Student: A tryptophan sits on one of the strands that form this site. The target is the UPF0235 protein ENL64_08890 from an Anaerolineae bacterium, possibly just one domain of it: MKTLNWVGEDAFPVWVKPRAGRDQVIGLREGALHVALKSPPVEGRANEALLRFLAEVLEVRPGQVALVSGERSRHKVVRISGLAPEELRRRLEAVLRQVGGGEERHV

The starting minibinder is: QITEEDKKELEKALLELKKRKKKSFSKVRKKYSKLLNSEEDDEDEIFGLVFALADLFGNDEKIISLLFKFSNENLKGFKKFIKKIFKQ

The two are predicted to dock like this:
Amino acid sequence: MKTLNWVGEDAFPVWVKPRAGRDQVIGLREGALHVALKSPPVEGRANEALLRFLAEVLEVRPGQVALVSGERSRHKVVRISGLAPEELRRRLEAVLRQVGGGEERHV
Amino acid sequence: QITEEDKKELEKALLELKKRKKKSFSKVRKKYSKLLNSEEDDEDEIFGLVFALADLFGNDEKIISLLFKFSNENLKGFKKFIKKIFKQ
């Protein structure tokens, strides 16, 4: 993952876009995983929605996804436990490849 | 825990980045000028600044990790630290 600004081996920055039409990974924004969520930006609910969504797309259990920082911010750091660092990177790369067509266009 | 040696390493890296990527550093300064000139500590804006600075370092994983470690442990102290760097 060339442009994601990894925080150590198992954590990465996430930029949340709330009140979106659907939950989805948008791509990368300033070295952070850019994630759209339907949830309004109500602290507890938005954070829970983010962690659940990331667990789903990265195919890990909900307990493997933790919020490290940014509880009250759209700029968050998330940690994924229970995966080898290389496997986490491969899964994130695969998720971004599914979105990459949009960025390869002029969007 | 962020140490004083870590803060010195980060300061050195930021000053070198400021010299090496003057235009990019200036753009971040302009984008966050309201935050940097305010006494209010908007958490979202401070973390936004952290993200922008981390992106300027690219693949320097050690420095990026220090940036996030410092800001996560002491957000107000991080803001003061960065204001000092931008003044120089």

Tutor: That is the target's Trp15. Every structure here, and every effect on binding, comes from computer prediction rather than measurement. Each design makes replacements in the binder and is compared with the parent, the best design so far.

Student: Binder Phe47, in helix 3, packs against target Gly70 and His75. What does Phe47→Thr do?

Tutor: It is predicted to be strongly deleterious, leaving no reliable binding pose. Threonine is probably too small to cover the same surface.

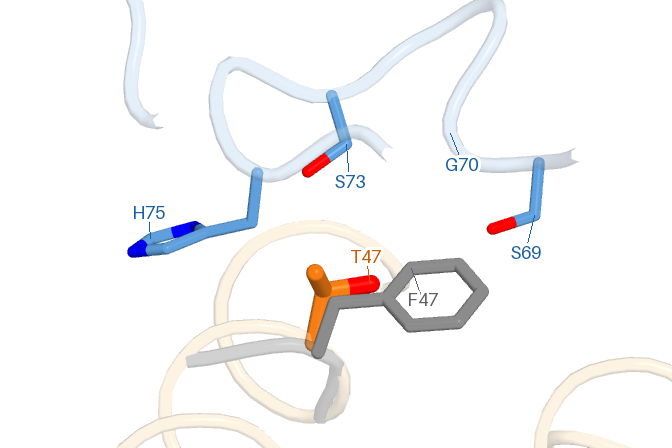
Phe47→Thr laid onto the parent's pose near target Gly70 and His75, with the old side chain gray, the new one orange and target residues blue. Each close-up shows one of several predicted models, with close polar atoms joined by dashes; the text follows the consensus of the predictions, so the two can differ.

Student: Phe68, in helix 4, rests on target Val7, Pro13 and Val77. What about Phe68→Tyr?

Tutor: That is expected to hurt badly, and the binder's placement becomes uncertain. In this parent, the hydroxyl may be hard to accommodate beside that nonpolar patch.

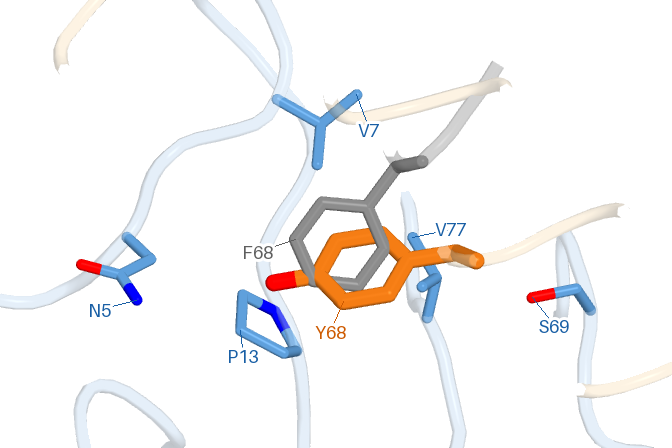
Phe68→Tyr beside target Val7, Pro13 and Val77.

Student: Suppose Phe47→Asn comes with Phe51→Tyr. Phe51, also in helix 3, touches target Pro13, Val14, Trp15, Ala32 and His75.

Tutor: The pair is predicted to destabilize the complex greatly, with no dependable pose. Both add polarity at packing positions, but their effects cannot be separated.

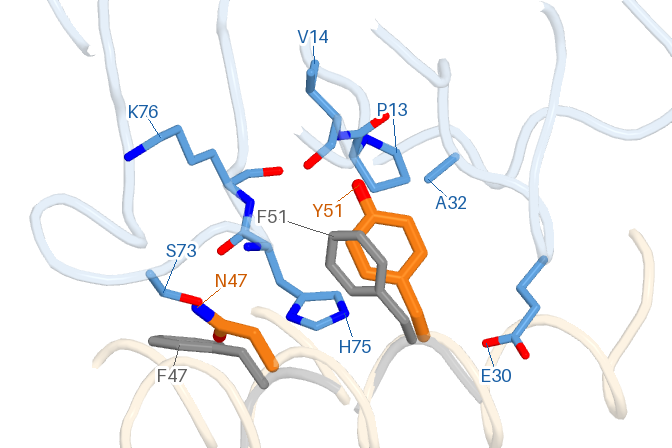
Phe47→Asn and Phe51→Tyr laid onto the parent's pose near target Pro13, Ala32 and His75.

Student: Asp44, in helix 3, hydrogen-bonds to target Ser73, His75 and the Arg74 backbone, and forms a salt bridge with Arg74. Ile64, in helix 4, touches target Asn5. How do Asp44→Asn and Ile64→Tyr fare?

Tutor: They are predicted to weaken binding sharply, and no clear arrangement emerges. Losing the charge opposite Arg74 could explain it, as could the tyrosine's bulk.

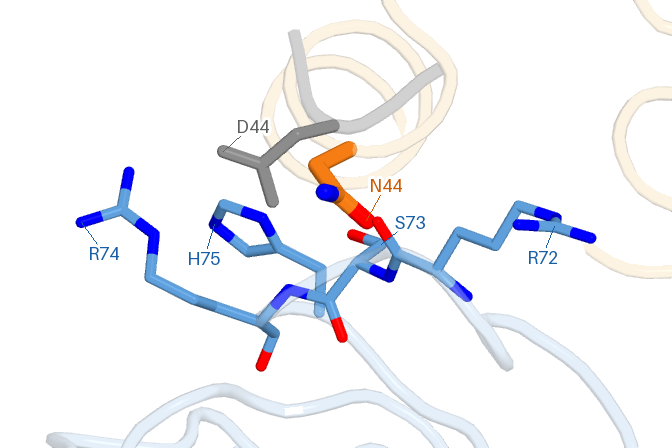
Asp44→Asn laid onto the parent's pose beside target Ser73, Arg74 and His75.

Student: Ala54, in helix 3, only grazes target Asn5. And Ala54→His?

Tutor: It is expected to hurt severely, leaving the pose unresolved. Perhaps there is no room for a ring, though so faint a contact explains little.

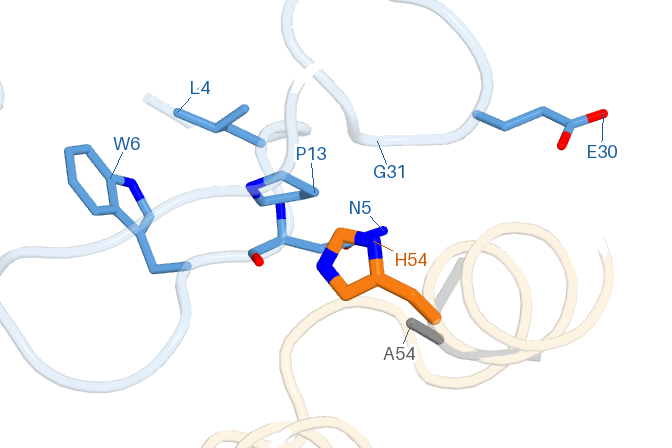
Ala54→His laid onto the parent's pose near target Asn5, Pro13 and Glu30.

Student: What about Asp44→Tyr with Phe68→Val, at the Arg74 salt bridge and the Val7, Pro13 and Val77 patch of the target?

Tutor: The prediction is strongly deleterious, with no trustworthy complex. One replacement removes a charge and the other shrinks a packing side chain, so either could be responsible.

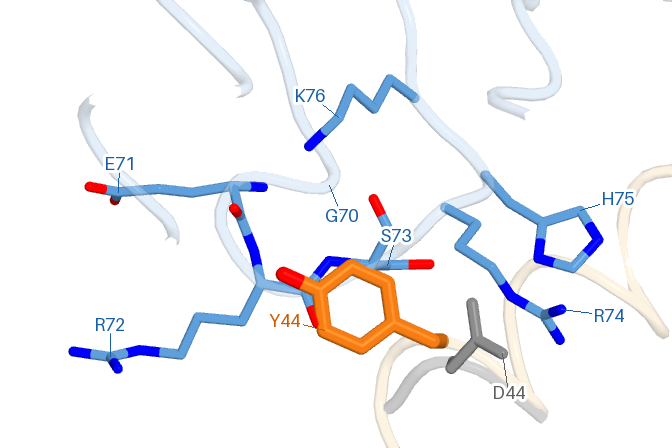
Asp44→Tyr laid onto the parent's pose beside target Ser73, Arg74 and His75.

Student: Gly48, in helix 3, hardly reaches target His75. What if Gly48→Ser accompanies Phe51→Leu, at the contact around target Trp15?

Tutor: This design is predicted to strengthen binding greatly and becomes the parent. Ser48 hydrogen-bonds to target Glu30. Leu51 packs on target Pro13, Trp15, Glu30 and Ala32, and its backbone hydrogen-bonds to Asn5.

The binder also shifts. Its Asp44 and Phe47 now lie against Trp15, and its Glu61 against target Val7, while Asp44 lets go of Ser73 and the Arg74 backbone. A smaller nonpolar side chain and a new hydrogen bond may let the helix settle better, but neither replacement can take the credit alone.

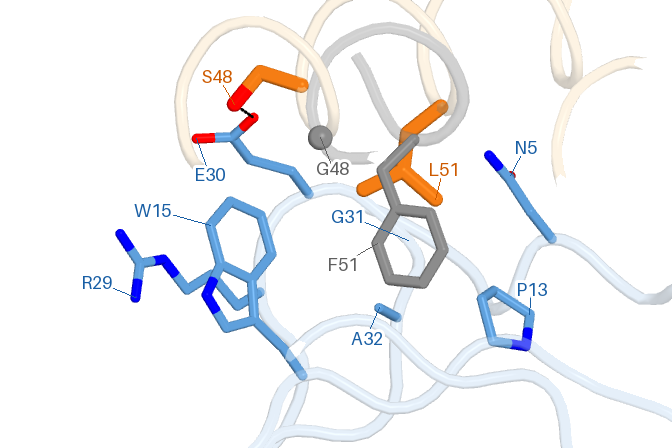
Gly48→Ser and Phe51→Leu among target Asn5, Pro13, Trp15, Glu30 and Ala32.

Student: Lys31, in helix 2, starts out paired with target Glu30 but has no persistent contact in this parent. What does Lys31→Arg do?

Tutor: It is predicted to be neutral, so Lys31 stays. Arginine merely brushes Glu30, which suggests a peripheral position. Changes elsewhere, including a salt bridge from binder Asp55 to target Lys2, bring no net gain.

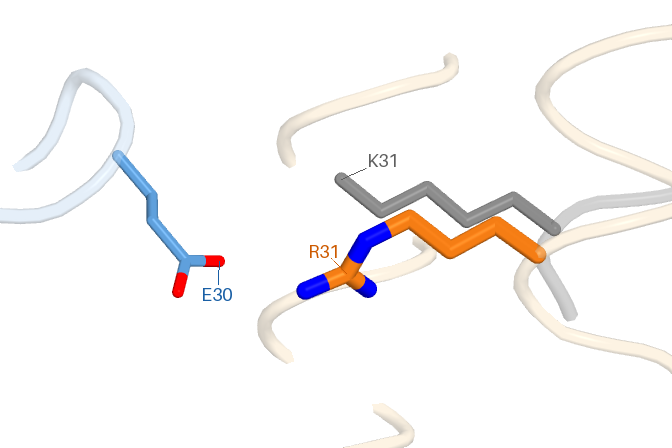
Lys31→Arg near target Glu30.

Student: Asn72, in helix 4, now touches target Gly70 and hydrogen-bonds to the His75 backbone. How about Asn72→Asp?

Tutor: That is predicted to stabilize the complex, and it is carried forward. Asp72 hydrogen-bonds to the Gly70 backbone instead. A carboxylate is a good acceptor for a loop's backbone NH, which may explain the gain.

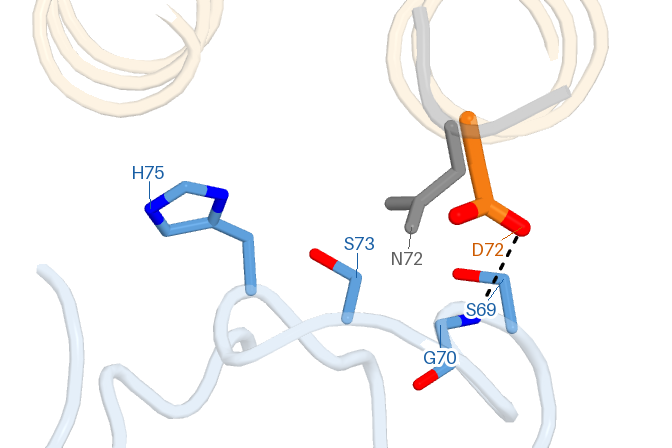
Asn72→Asp near target Gly70 and His75.

Student: Phe47 now packs on target Trp15 and His75. What happens with Phe47→Trp?

Tutor: Binding is predicted to weaken drastically, and the pose is no longer well defined. The larger ring system may not fit against those target rings.

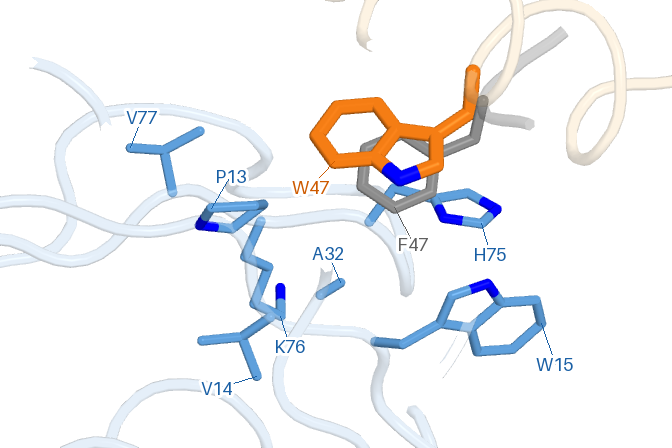
Phe47→Trp near target Trp15 and His75.

Student: And Phe47→Lys, against the same rings?

Tutor: It too is expected to hurt badly, with no convincing pose. A flexible, charged chain probably cannot reproduce phenylalanine's flat packing face.

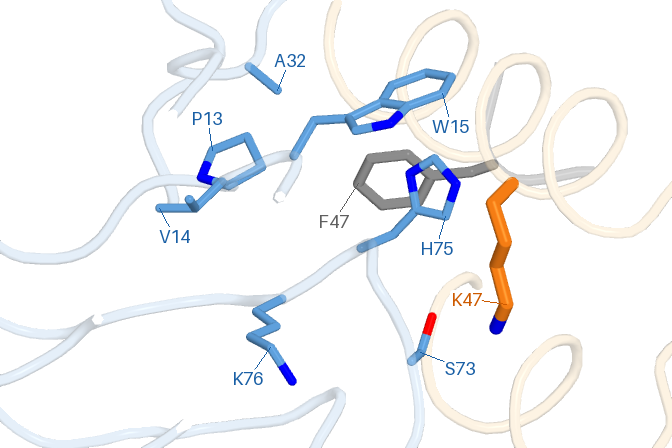
Phe47→Lys near target Trp15 and His75.

Student: Leu51 sits among target Pro13, Trp15, Glu30 and Ala32. What about Leu51→Gln?

Tutor: A large destabilization is predicted, and the binder finds no settled position. Glutamine is similar in size, so the likely problem is a polar amide in mostly nonpolar surroundings.

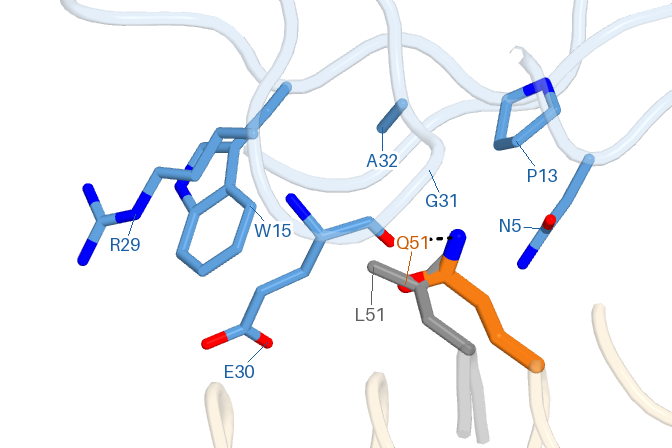
Leu51→Gln among target Pro13, Trp15, Glu30 and Ala32.

Student: Phe68 still covers target Val7, Pro13 and Val77. How does Phe68→Leu fare?

Tutor: It is predicted to be highly deleterious, leaving the binding mode in doubt. Being nonpolar seems insufficient here, and the patch may need a ring's breadth.

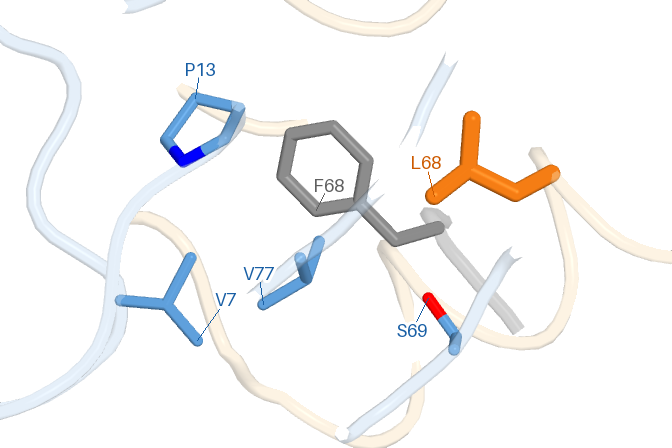
Phe68→Leu beside target Val7, Pro13 and Val77.

Student: Ser65, in helix 4, makes only glancing contact with target Val7. What does Ser65→Leu do?

Tutor: It is expected to help, and it joins the parent. Leu65 packs on Val7, plausibly burying nonpolar surface that serine leaves exposed.

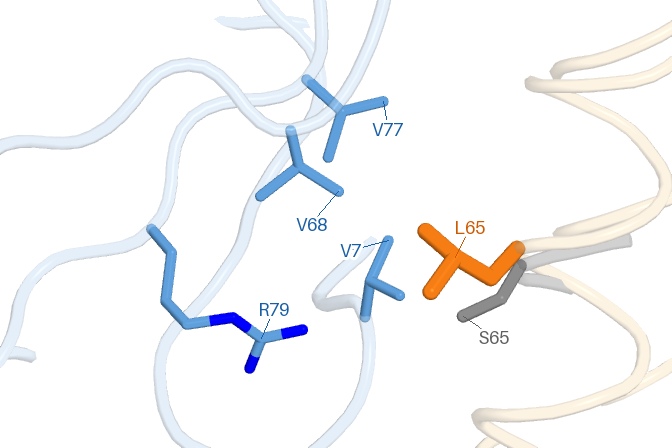
Ser65→Leu near target Val7 and Val77.

Student: Ile64 now packs on target Val7, beside Phe68 on its patch. What about Ile64→Lys with Phe68→Tyr?

Tutor: Together they are predicted to be beneficial, and both are kept. Lys64 hydrogen-bonds to target Asn5 and the Trp6 backbone, while Tyr68 retains the packing on Val7, Pro13 and Val77.

Tyrosine alone is predicted to hurt badly in the starting design, so context matters. The shifted pose or the new neighbors may accommodate its hydroxyl. Lysine's hydrogen bonds could supply the gain, but this pair does not isolate them.

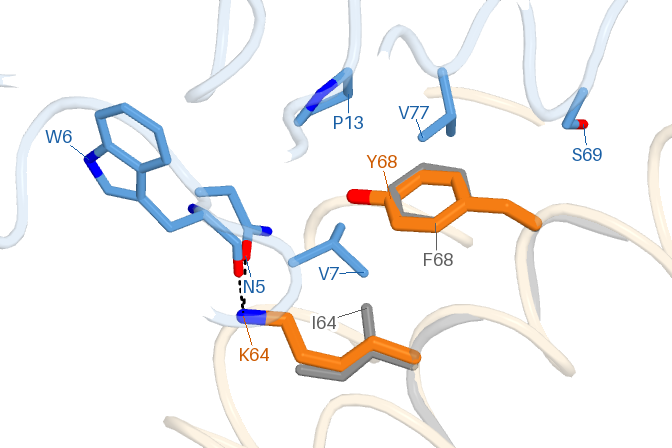
Ile64→Lys and Phe68→Tyr near target Asn5, Trp6, Val7, Pro13 and Val77.

Student: Glu43, in helix 3, scarcely touches target His75. And Glu43→Asn?

Tutor: No real change in binding is predicted, so Glu43 stays. Asparagine only skims His75 too, suggesting this position contributes little.

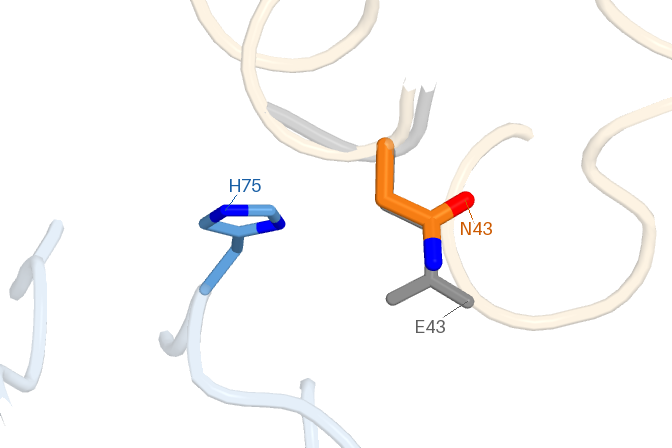
Glu43→Asn near target His75.

Student: Which design is best overall?

Tutor: The one carrying Gly48→Ser, Phe51→Leu, Ile64→Lys, Ser65→Leu, Phe68→Tyr and Asn72→Asp. It is predicted to bind far better than the start, with a confidently modelled interface. Its sequence is: QITEEDKKELEKALLELKKRKKKSFSKVRKKYSKLLNSEEDDEDEIFSLVLALADLFGNDEKIKLLLYKFSDENLKGFKKFIKKIFKQ

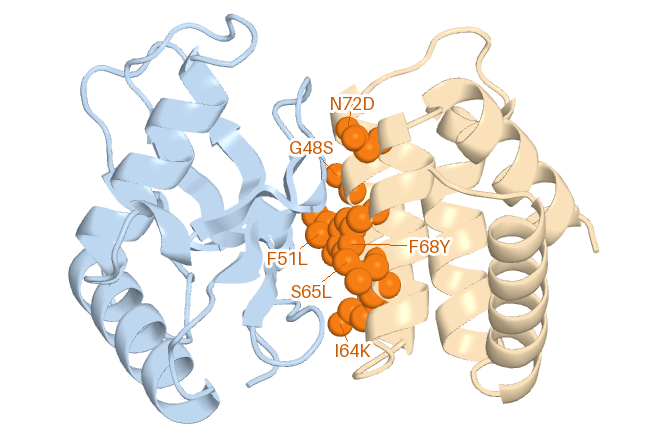
The final complex, with the target pale blue, the binder pale orange and side chains that differ from the start as orange spheres.

Student: So what does this target want from a binder?

Tutor: The predictions favor a closely fitted nonpolar core from helices 3 and 4. That means Phe47 against target Trp15 and His75, Leu51 against Pro13, Trp15 and Ala32, Leu65 on Val7, and an aromatic ring at binder position 68 over Val7, Pro13 and Val77.

Around that core, the favored design places polar partners: Asp44 for target Arg74 and His75, Ser48 for Glu30, Glu61 for Arg79, Lys64 for Asn5 and the Trp6 backbone, and Asp72 for the Gly70 backbone. Binder positions 31 and 43 tolerate the replacements tried.

The predictions disfavor smaller, larger or charged substitutes for Phe47, a polar side chain at 51, a nonaromatic one at 68 and, in the starting pose, histidine at 54. They also lean toward keeping Asp44, though it is only ever replaced alongside another residue. Tyrosine at 68 is favored only in the later setting, with Lys64 beside it.